# Mutations in a minibinder designed against a DNA-deoxyinosine glycosylase

The starting design was a 64-residue, three-helix minibinder that rested its first two helices against the target, a DNA-deoxyinosine glycosylase from Enterococcaceae. All structures and binding effects described here were computed, and none is an experimental finding.

Target sequence: MSLQSGLAPFISEKTEKLILGSAPSIQSLKQQRYYGNKGNQFWKIVFTCLGENDPLDYSKRLALLEKHRIGLWDVYGQFQRQGSMDHQFETTKLNDFSFLNTHPSITTIIANGHTAYQAALTIPEIESFPLIKCGSTSGANNGQHKKRLAEWQQALTMSI

Starting binder sequence: DVEKYISELQKLGGLMNPKRFIRFLKKKIKKLEKKIKNGEDPESDRIIIKFMKKLIKEAEKKNQ

Computed backbone of the complex, before any changes:
Amino acid sequence: MSLQSGLAPFISEKTEKLILGSAPSIQSLKQQRYYGNKGNQFWKIVFTCLGENDPLDYSKRLALLEKHRIGLWDVYGQFQRQGSMDHQFETTKLNDFSFLNTHPSITTIIANGHTAYQAALTIPEIESFPLIKCGSTSGANNGQHKKRLAEWQQALTMSI
Amino acid sequence: DVEKYISELQKLGGLMNPKRFIRFLKKKIKKLEKKIKNGEDPESDRIIIKFMKKLIKEAEKKNQ
């Protein structure tokens, strides 16, 4: 089982809300695409909250996030895991968040799921930002969909 | 628009851990007060500071 590196950040100078997951799934790593596994409801939830139709095309999905000034990254930059589930982590190393000290536009950090939230609490550069926990968009959390949709709706429509 | 910003701050207070919300508000107050000390003193900032201090007191009561 090899040490894996996460995805590059999707962050611009205009990013206002930064969404952090824990680490990409196996399928997301293979595709080099955020939330690329079929069961993950991220794109459906987020575009519902933003009032957008999901274009399905990945480049167009990213363009819509940028239009709404939403960035993407993960808390873990290197990791060893036997699958795609958060409880399956064996080794983890956090990404370097020092860029937050000088970023001009980020006002809010949204943690996608409990693991991302708990890790984000330990990151010093995040302490000066609002940190909002949202229910995981993983298919494993589909039983809580009404609750998580309300949480994502509130987080994504906030203007601070 | 000060009223809209105040409304969004109240919404944020319901979404964050109360201790982190208090810390966030205190940091924002310090930044605004530094701006005033440096000569950038719009009335909107003074209104926002007063409101943030009120929110801190309310959050401290709930955290008892």

Helix 1 of the binder followed the target's C-terminal end. Binder Y5, E8 and L9 lay against target I160, E8 hydrogen-bonded to the S159 backbone, and K11 hydrogen-bonded to T157. Binder L12, L15 and the loop residue M16 together covered a largely nonpolar patch formed by target P130, I132, Q154 and M158. On helix 2, R20 lay along target L121 and L131 and hydrogen-bonded to the backbone of I126 and F129, while F24 touched P130 and K27 hydrogen-bonded to S128.

Each round mutated the working design, meaning the best design so far, and was compared with it. Mutations always refer to binder residues.

## Round 1: K27R

The K27R variant was predicted to associate with the target about as readily as the starting design, which was kept. The helix 2 lysine had touched and hydrogen-bonded to target S128, and arginine did much the same, bonding to its backbone. One long, positive side chain apparently stood in for the other.

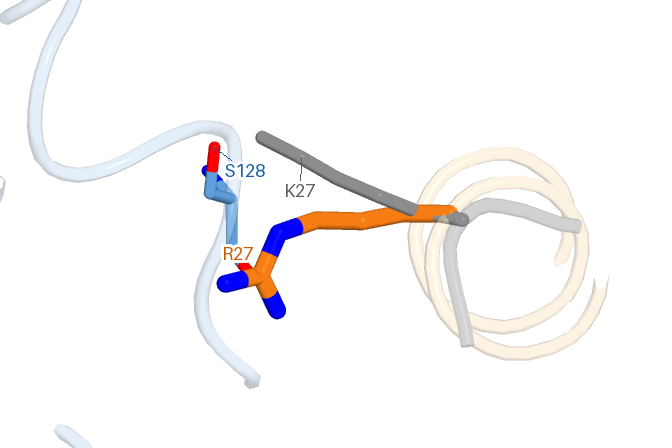
K27R beside target S128, with the old side chain in gray, the new one in orange and target residues in blue. In every panel, a dashed line is a polar contact in that particular model; only those that persist from model to model count as bonds in the text.

## Round 2: K11F, R20N and F24L

It seemed from the model that K11F, R20N and F24L together would leave affinity far lower, and they were discarded. The variant could not be placed reliably on the target, so its contacts were unknown. Phenylalanine could not reproduce the K11 hydrogen bond to target T157, asparagine lacked the reach of R20, and leucine offered target P130 no aromatic ring. Any of these might have contributed.

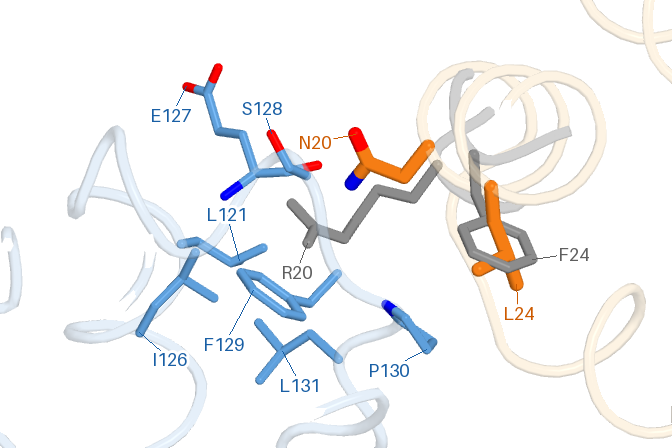
R20N and F24L with target L121 and residues I126 through L131.

## Round 3: F24W

On this prediction, F24W would make binding much stronger, and the variant became the working design. Phenylalanine on helix 2 had touched only target P130, whereas tryptophan also reached F129 and the terminal I160. The larger ring probably buried more nonpolar surface by spanning the target's loop and its C-terminal end. Because the mutation was made alone, the gain could be assigned to it.

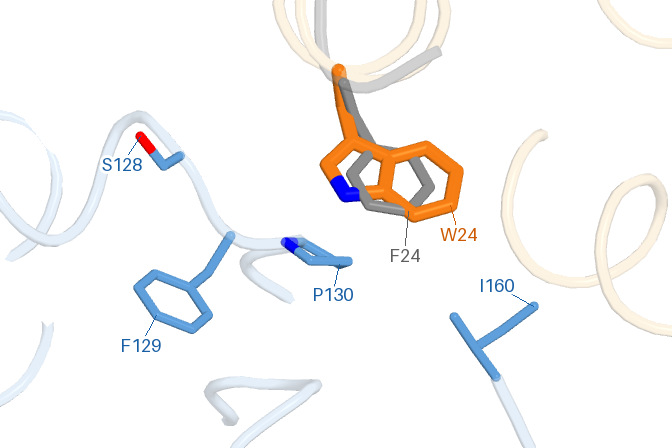
F24W with target S128, F129, P130 and I160.

## Round 4: L15W, R23K and W24M

The variant carrying L15W, R23K and W24M was predicted to associate far less readily than the working design and was set aside. No dependable bound arrangement emerged. Methionine removed the ring just gained at position 24, tryptophan may have crowded the space L15 occupied against target I132, Q154 and M158, and lysine replaced an arginine that formed a salt bridge with target E127. These effects could not be separated.

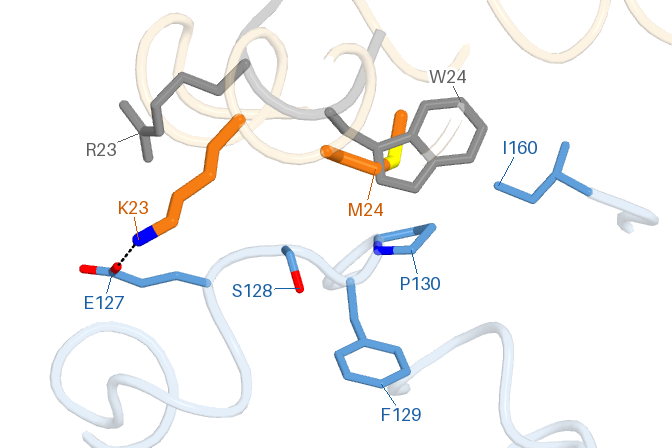
W24M and R23K with target E127, S128, F129, P130 and I160.

## Round 5: E8S, K27R and E60Q

Together, E8S, K27R and E60Q appeared to leave predicted affinity about where it was, so none was retained. Serine on helix 1 preserved the glutamate's hydrogen bond to the target S159 backbone and also contacted M158 and I160. R27 rested on target S128, which the lysine now only grazed, and position 60 on helix 3 stayed off the interface. Possibly offsetting the gains, binder L9 lost contact with target I160, and binder K11 with M158.

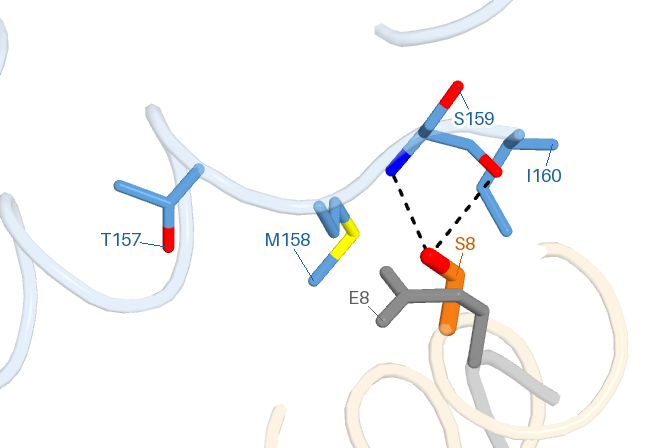
E8S with target T157, M158, S159 and I160.

## Round 6: K27E

By this calculation, K27E would make little difference to binding, and the working design stood. Lysine had merely brushed target E127 and S128, and glutamate made no lasting contact. Binder L9 again slipped off target I160. Tolerance of a charge reversal so near E127 suggested that position 27 contributed little.

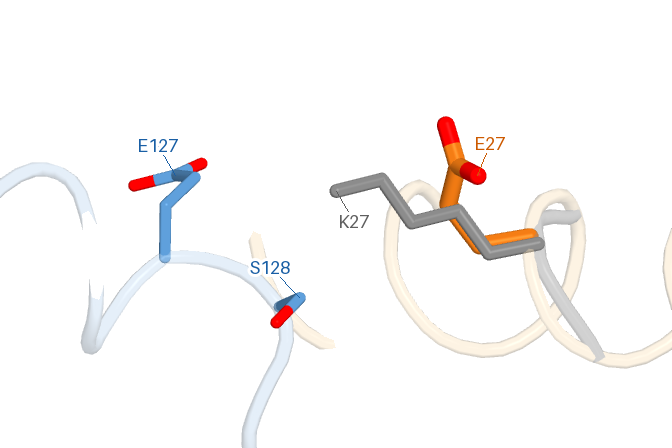
K27E near target E127 and S128.

## Round 7: V2L, K27R and I36V

The combination of V2L, K27R and I36V was expected to associate about as readily as the working design and was not adopted. Positions 2 and 36 had no stable contact with the target before or after. R27 now lay against target E127, forming a salt bridge and a backbone hydrogen bond, while binder L15 lost contact with target M158. The new polar contacts brought no net benefit, perhaps because water competes well for charged groups at the rim of an interface.

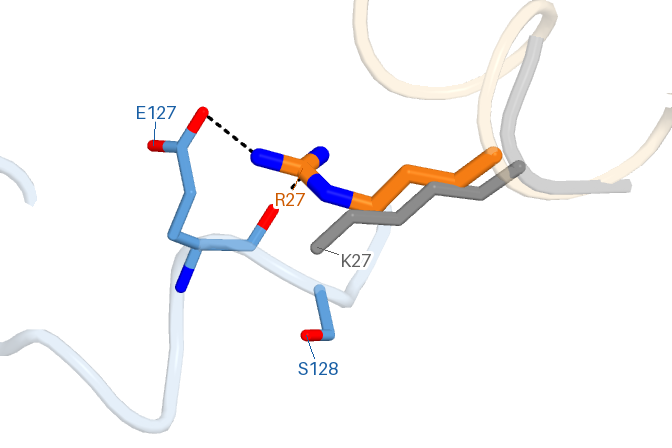
K27R with target E127 and S128.

## Round 8: K11Q, L12I and N17I

The model suggested that K11Q, L12I and N17I would leave affinity far lower, and they were dropped. The variant's position on the target was too uncertain to interpret. K11 had hydrogen-bonded to target T157 and the Q154 backbone, and the loop residue N17 had only skimmed Y117. L12 had sat against target P130, I132 and M158, where isoleucine, which branches nearer the backbone, may have fitted poorly, although this was not tested alone.

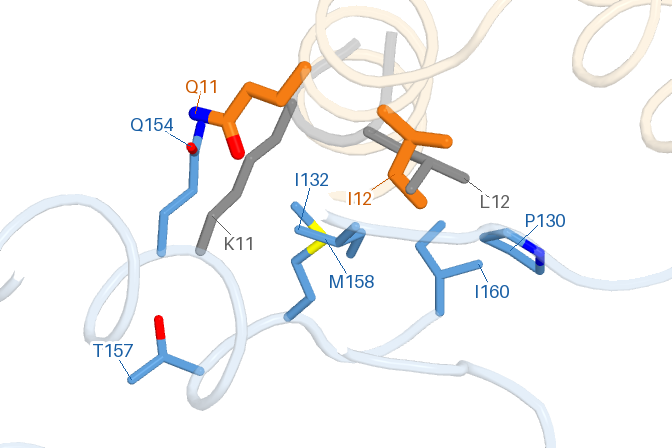
L12I and K11Q with target P130, I132, Q154, T157, M158 and I160.

## Round 9: I36V

On this prediction, I36V alone would make binding essentially no different, and isoleucine was kept. Neither residue at this helix 2 position engaged the target. Removing a methyl group away from the interface appeared harmless, consistent with round 7.

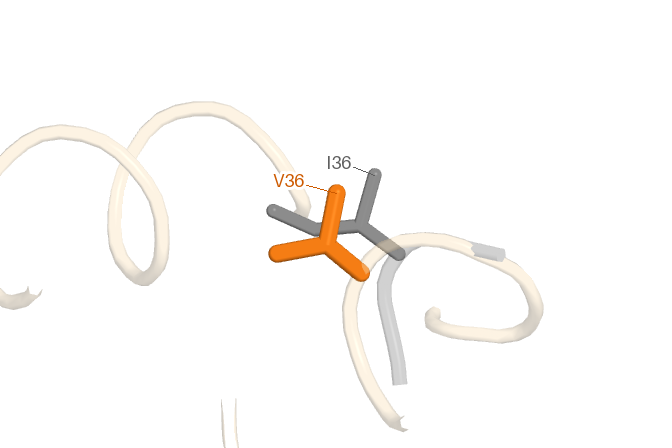
I36V, with no target residue close enough to be drawn.

## Round 10: Y5F, E8R and L12M

The variant with Y5F, E8R and L12M was computed to associate far less readily and went no further. The model found no convincing way to dock it. All three positions lay on the binding face of helix 1, with Y5 on target I160, E8 on S159, and L12 on P130, I132 and M158. A bulky positive residue at position 8 or a more flexible one at 12 could have disturbed the fit, and loss of the tyrosine hydroxyl could not be excluded.

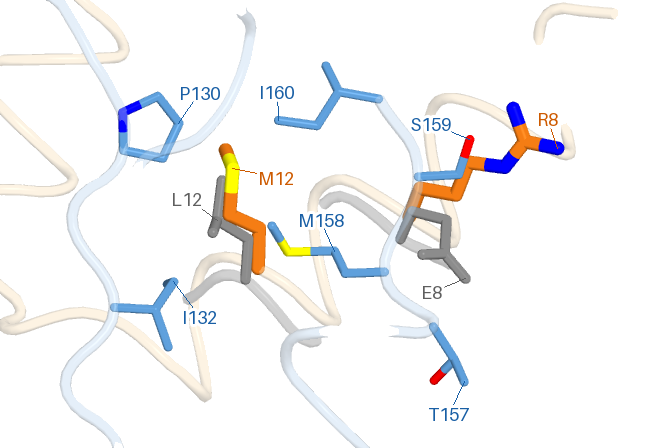
L12M and E8R with target P130, I132 and residues T157 through I160.

## Round 11: R20W

R20W appeared to leave predicted affinity much lower, so arginine was retained. It had hydrogen-bonded to the backbone of target I126 and F129, formed a salt bridge with E127 and lain against L131. Tryptophan instead bonded to the S128 backbone and settled on S128, F129, P130 and I160, largely the surface that binder W24 already served. Binder R23 also lost its salt bridge to target E127, and L9 and L15 lost I160 and M158, respectively. Extra aromatic surface seemed a poor substitute for the arginine's polar network.

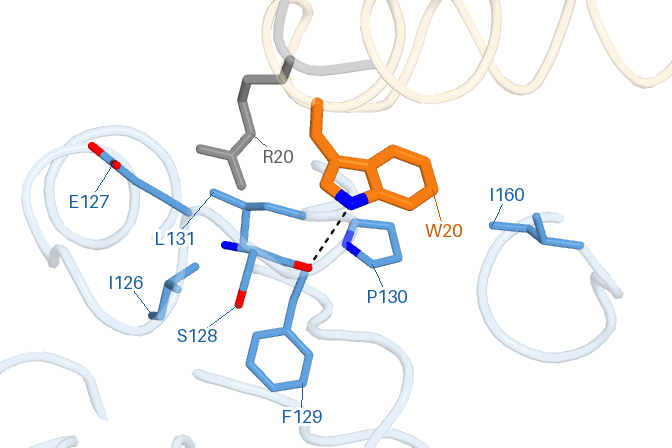
R20W with target residues I126 through L131 and I160.

## Round 12: L9V, L12Y and L15M

By this calculation, L9V, L12Y and L15M would make binding far weaker, and all were rejected. No trustworthy complex was obtained. These helix 1 leucines had formed a nonpolar stripe across target I160, P130, I132 and M158. Shortening one, enlarging the next and unbranching the third plausibly spoiled the match in shape, though no single mutation could be blamed.

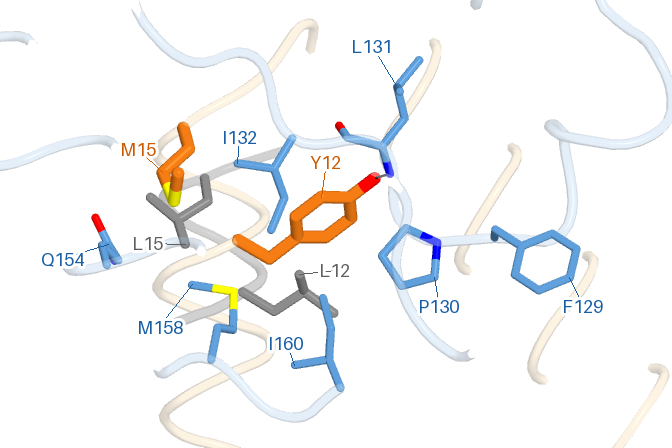
L12Y and L15M with target residues F129 through I132, Q154, M158 and I160.

## Round 13: L12V, L15V and M16N

The variant combining L12V, L15V and M16N was predicted to associate far less readily, leaving the working design in place. Its binding mode was unresolved. Valines have less reach than the leucines that covered target I132 and M158, and asparagine put a polar group where M16 had met target P130. Together they probably left this patch poorly covered, and valine is also less favorable in a helix.

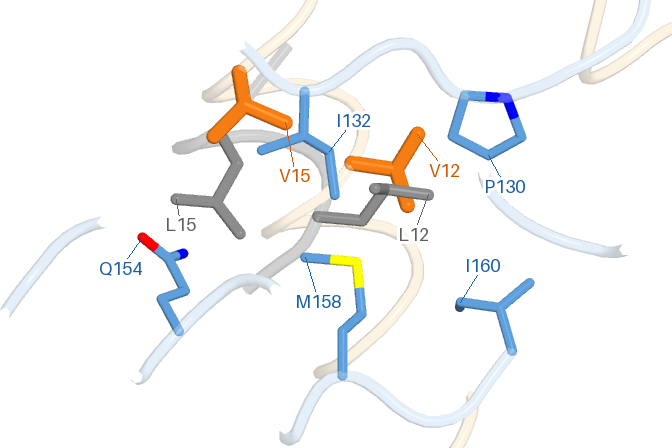
L12V and L15V with target P130, I132, Q154, M158 and I160.

## Round 14: R20M

It seemed from the model that R20M would leave affinity lower, though less drastically than R20W, and it was not kept. Methionine touched only target L121, giving up the backbone hydrogen bonds to I126 and F129, the E127 salt bridge and the L131 contact. Both single replacements thus suggested that the site needed arginine's charged, hydrogen-donating tip as well as a long side chain.

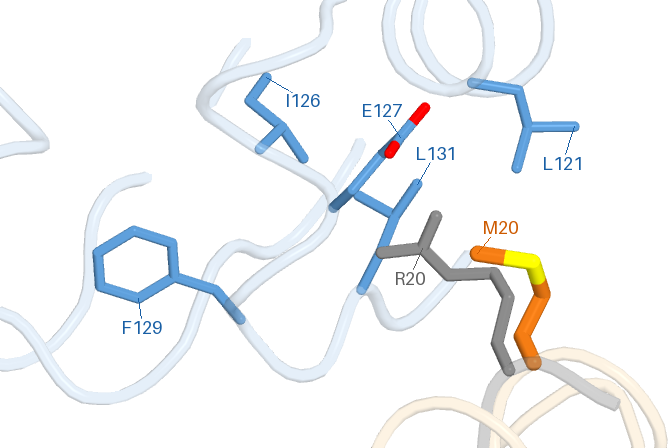
R20M with target L121, I126, E127, F129 and L131.

## Round 15: K11T, D41E and S44R

On this prediction, K11T, D41E and S44R would make binding weaker, and the set was discarded. Lysine had lain against target Q154 and M158 and hydrogen-bonded to Q154 and T157, whereas threonine scarcely reached Q154. Binder E8 also lost its bond to the target S159 backbone, and L9 its contact with I160. Helix 1 seemed to have loosened, although indirect effects from loop position 41 or helix 3 position 44, both off the interface, remained possible.

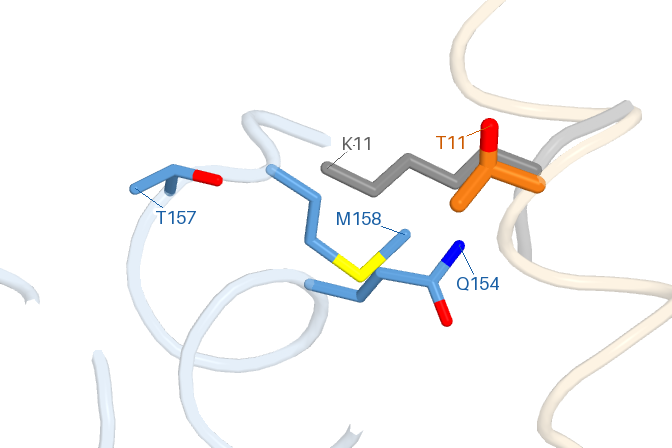
K11T with target Q154, T157 and M158.

## Round 16: I6L, E8S and K11T

The variant carrying I6L, E8S and K11T was predicted to associate more readily and became the working design. As in round 5, S8 kept the hydrogen bond to the target S159 backbone and added contacts with M158 and I160. T11 lacked the lysine's hydrogen bonds but this time lay against both Q154 and M158. Position 6 remained off the interface, and binder L15 lost contact with target M158.

The two shorter side chains may have let helix 1 sit closer to the target's tail. However, E8S and K11T had each appeared in a set that brought no gain, and I6L was never tested alone, so the credit belonged to the combination.

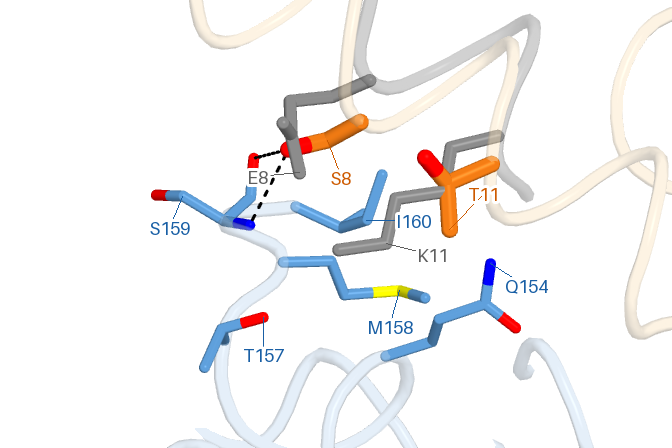
E8S and K11T with target Q154 and residues T157 through I160.

## Round 17: F51V

F51V appeared to leave predicted affinity roughly unchanged and was not carried forward. Neither side chain at this helix 3 position made lasting contact with the target. Binder L9 lost its contact with target I160, which again seemed dispensable.

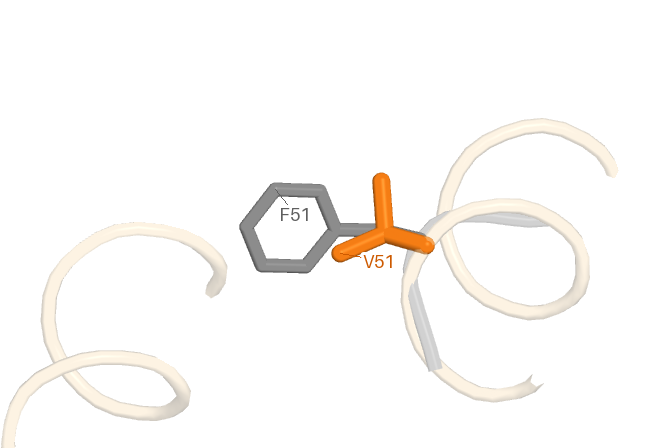
F51V, with no target residue near enough to be shown.

## Round 18: N63I

By this calculation, N63I would make no real difference to binding, and asparagine stayed. The position lay at the end of helix 3, where neither the polar nor the nonpolar residue engaged the target. Binder L9 once more parted from target I160 without evident cost.

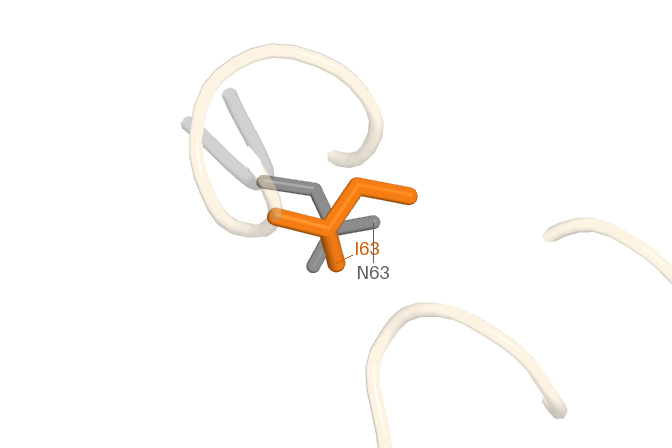
N63I, with no target residue within drawing range.

## The resulting design

The best design overall came from round 16 and carried I6L, E8S, K11T and F24W. It was predicted to bind far better than the starting design, and its interface was modelled with confidence.

Final binder sequence: DVEKYLSSLQTLGGLMNPKRFIRWLKKKIKKLEKKIKNGEDPESDRIIIKFMKKLIKEAEKKNQ

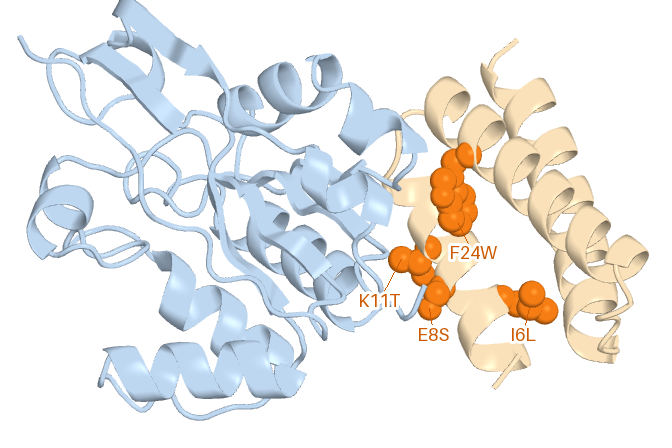
The whole final complex, with the target in pale blue, the binder in pale orange and side chains that differ from the start as orange spheres.

## What the predictions favor for this target

The predictions favored a nonpolar binder face over target P130, I132, M158 and I160, with polar anchors at its edges. The clearest preferences were on helix 2. Position 24 favored tryptophan, which spanned target F129, P130 and I160. Position 20 favored arginine, which bonded to the I126 and F129 backbone and, along with binder R23, paired with target E127. Nonpolar replacements at position 20 are best avoided.

On helix 1 and the following loop, the predictions favored keeping L12, L15 and M16 over the nonpolar patch. Every variant altering L12 or L15 fared far worse, although each carried several mutations. Small, hydroxyl-bearing residues at positions 8 and 11 suited the target's C-terminal end when introduced together and alongside I6L, with S8 retaining the hydrogen bond to the S159 backbone. Binder Y5 and L9 completed the cover of target I160, though the L9 contact was readily lost.

Little was predicted to come from changing the charge or contacts at position 27, or from the substitutions tried at positions 36, 51 and 63, away from the interface.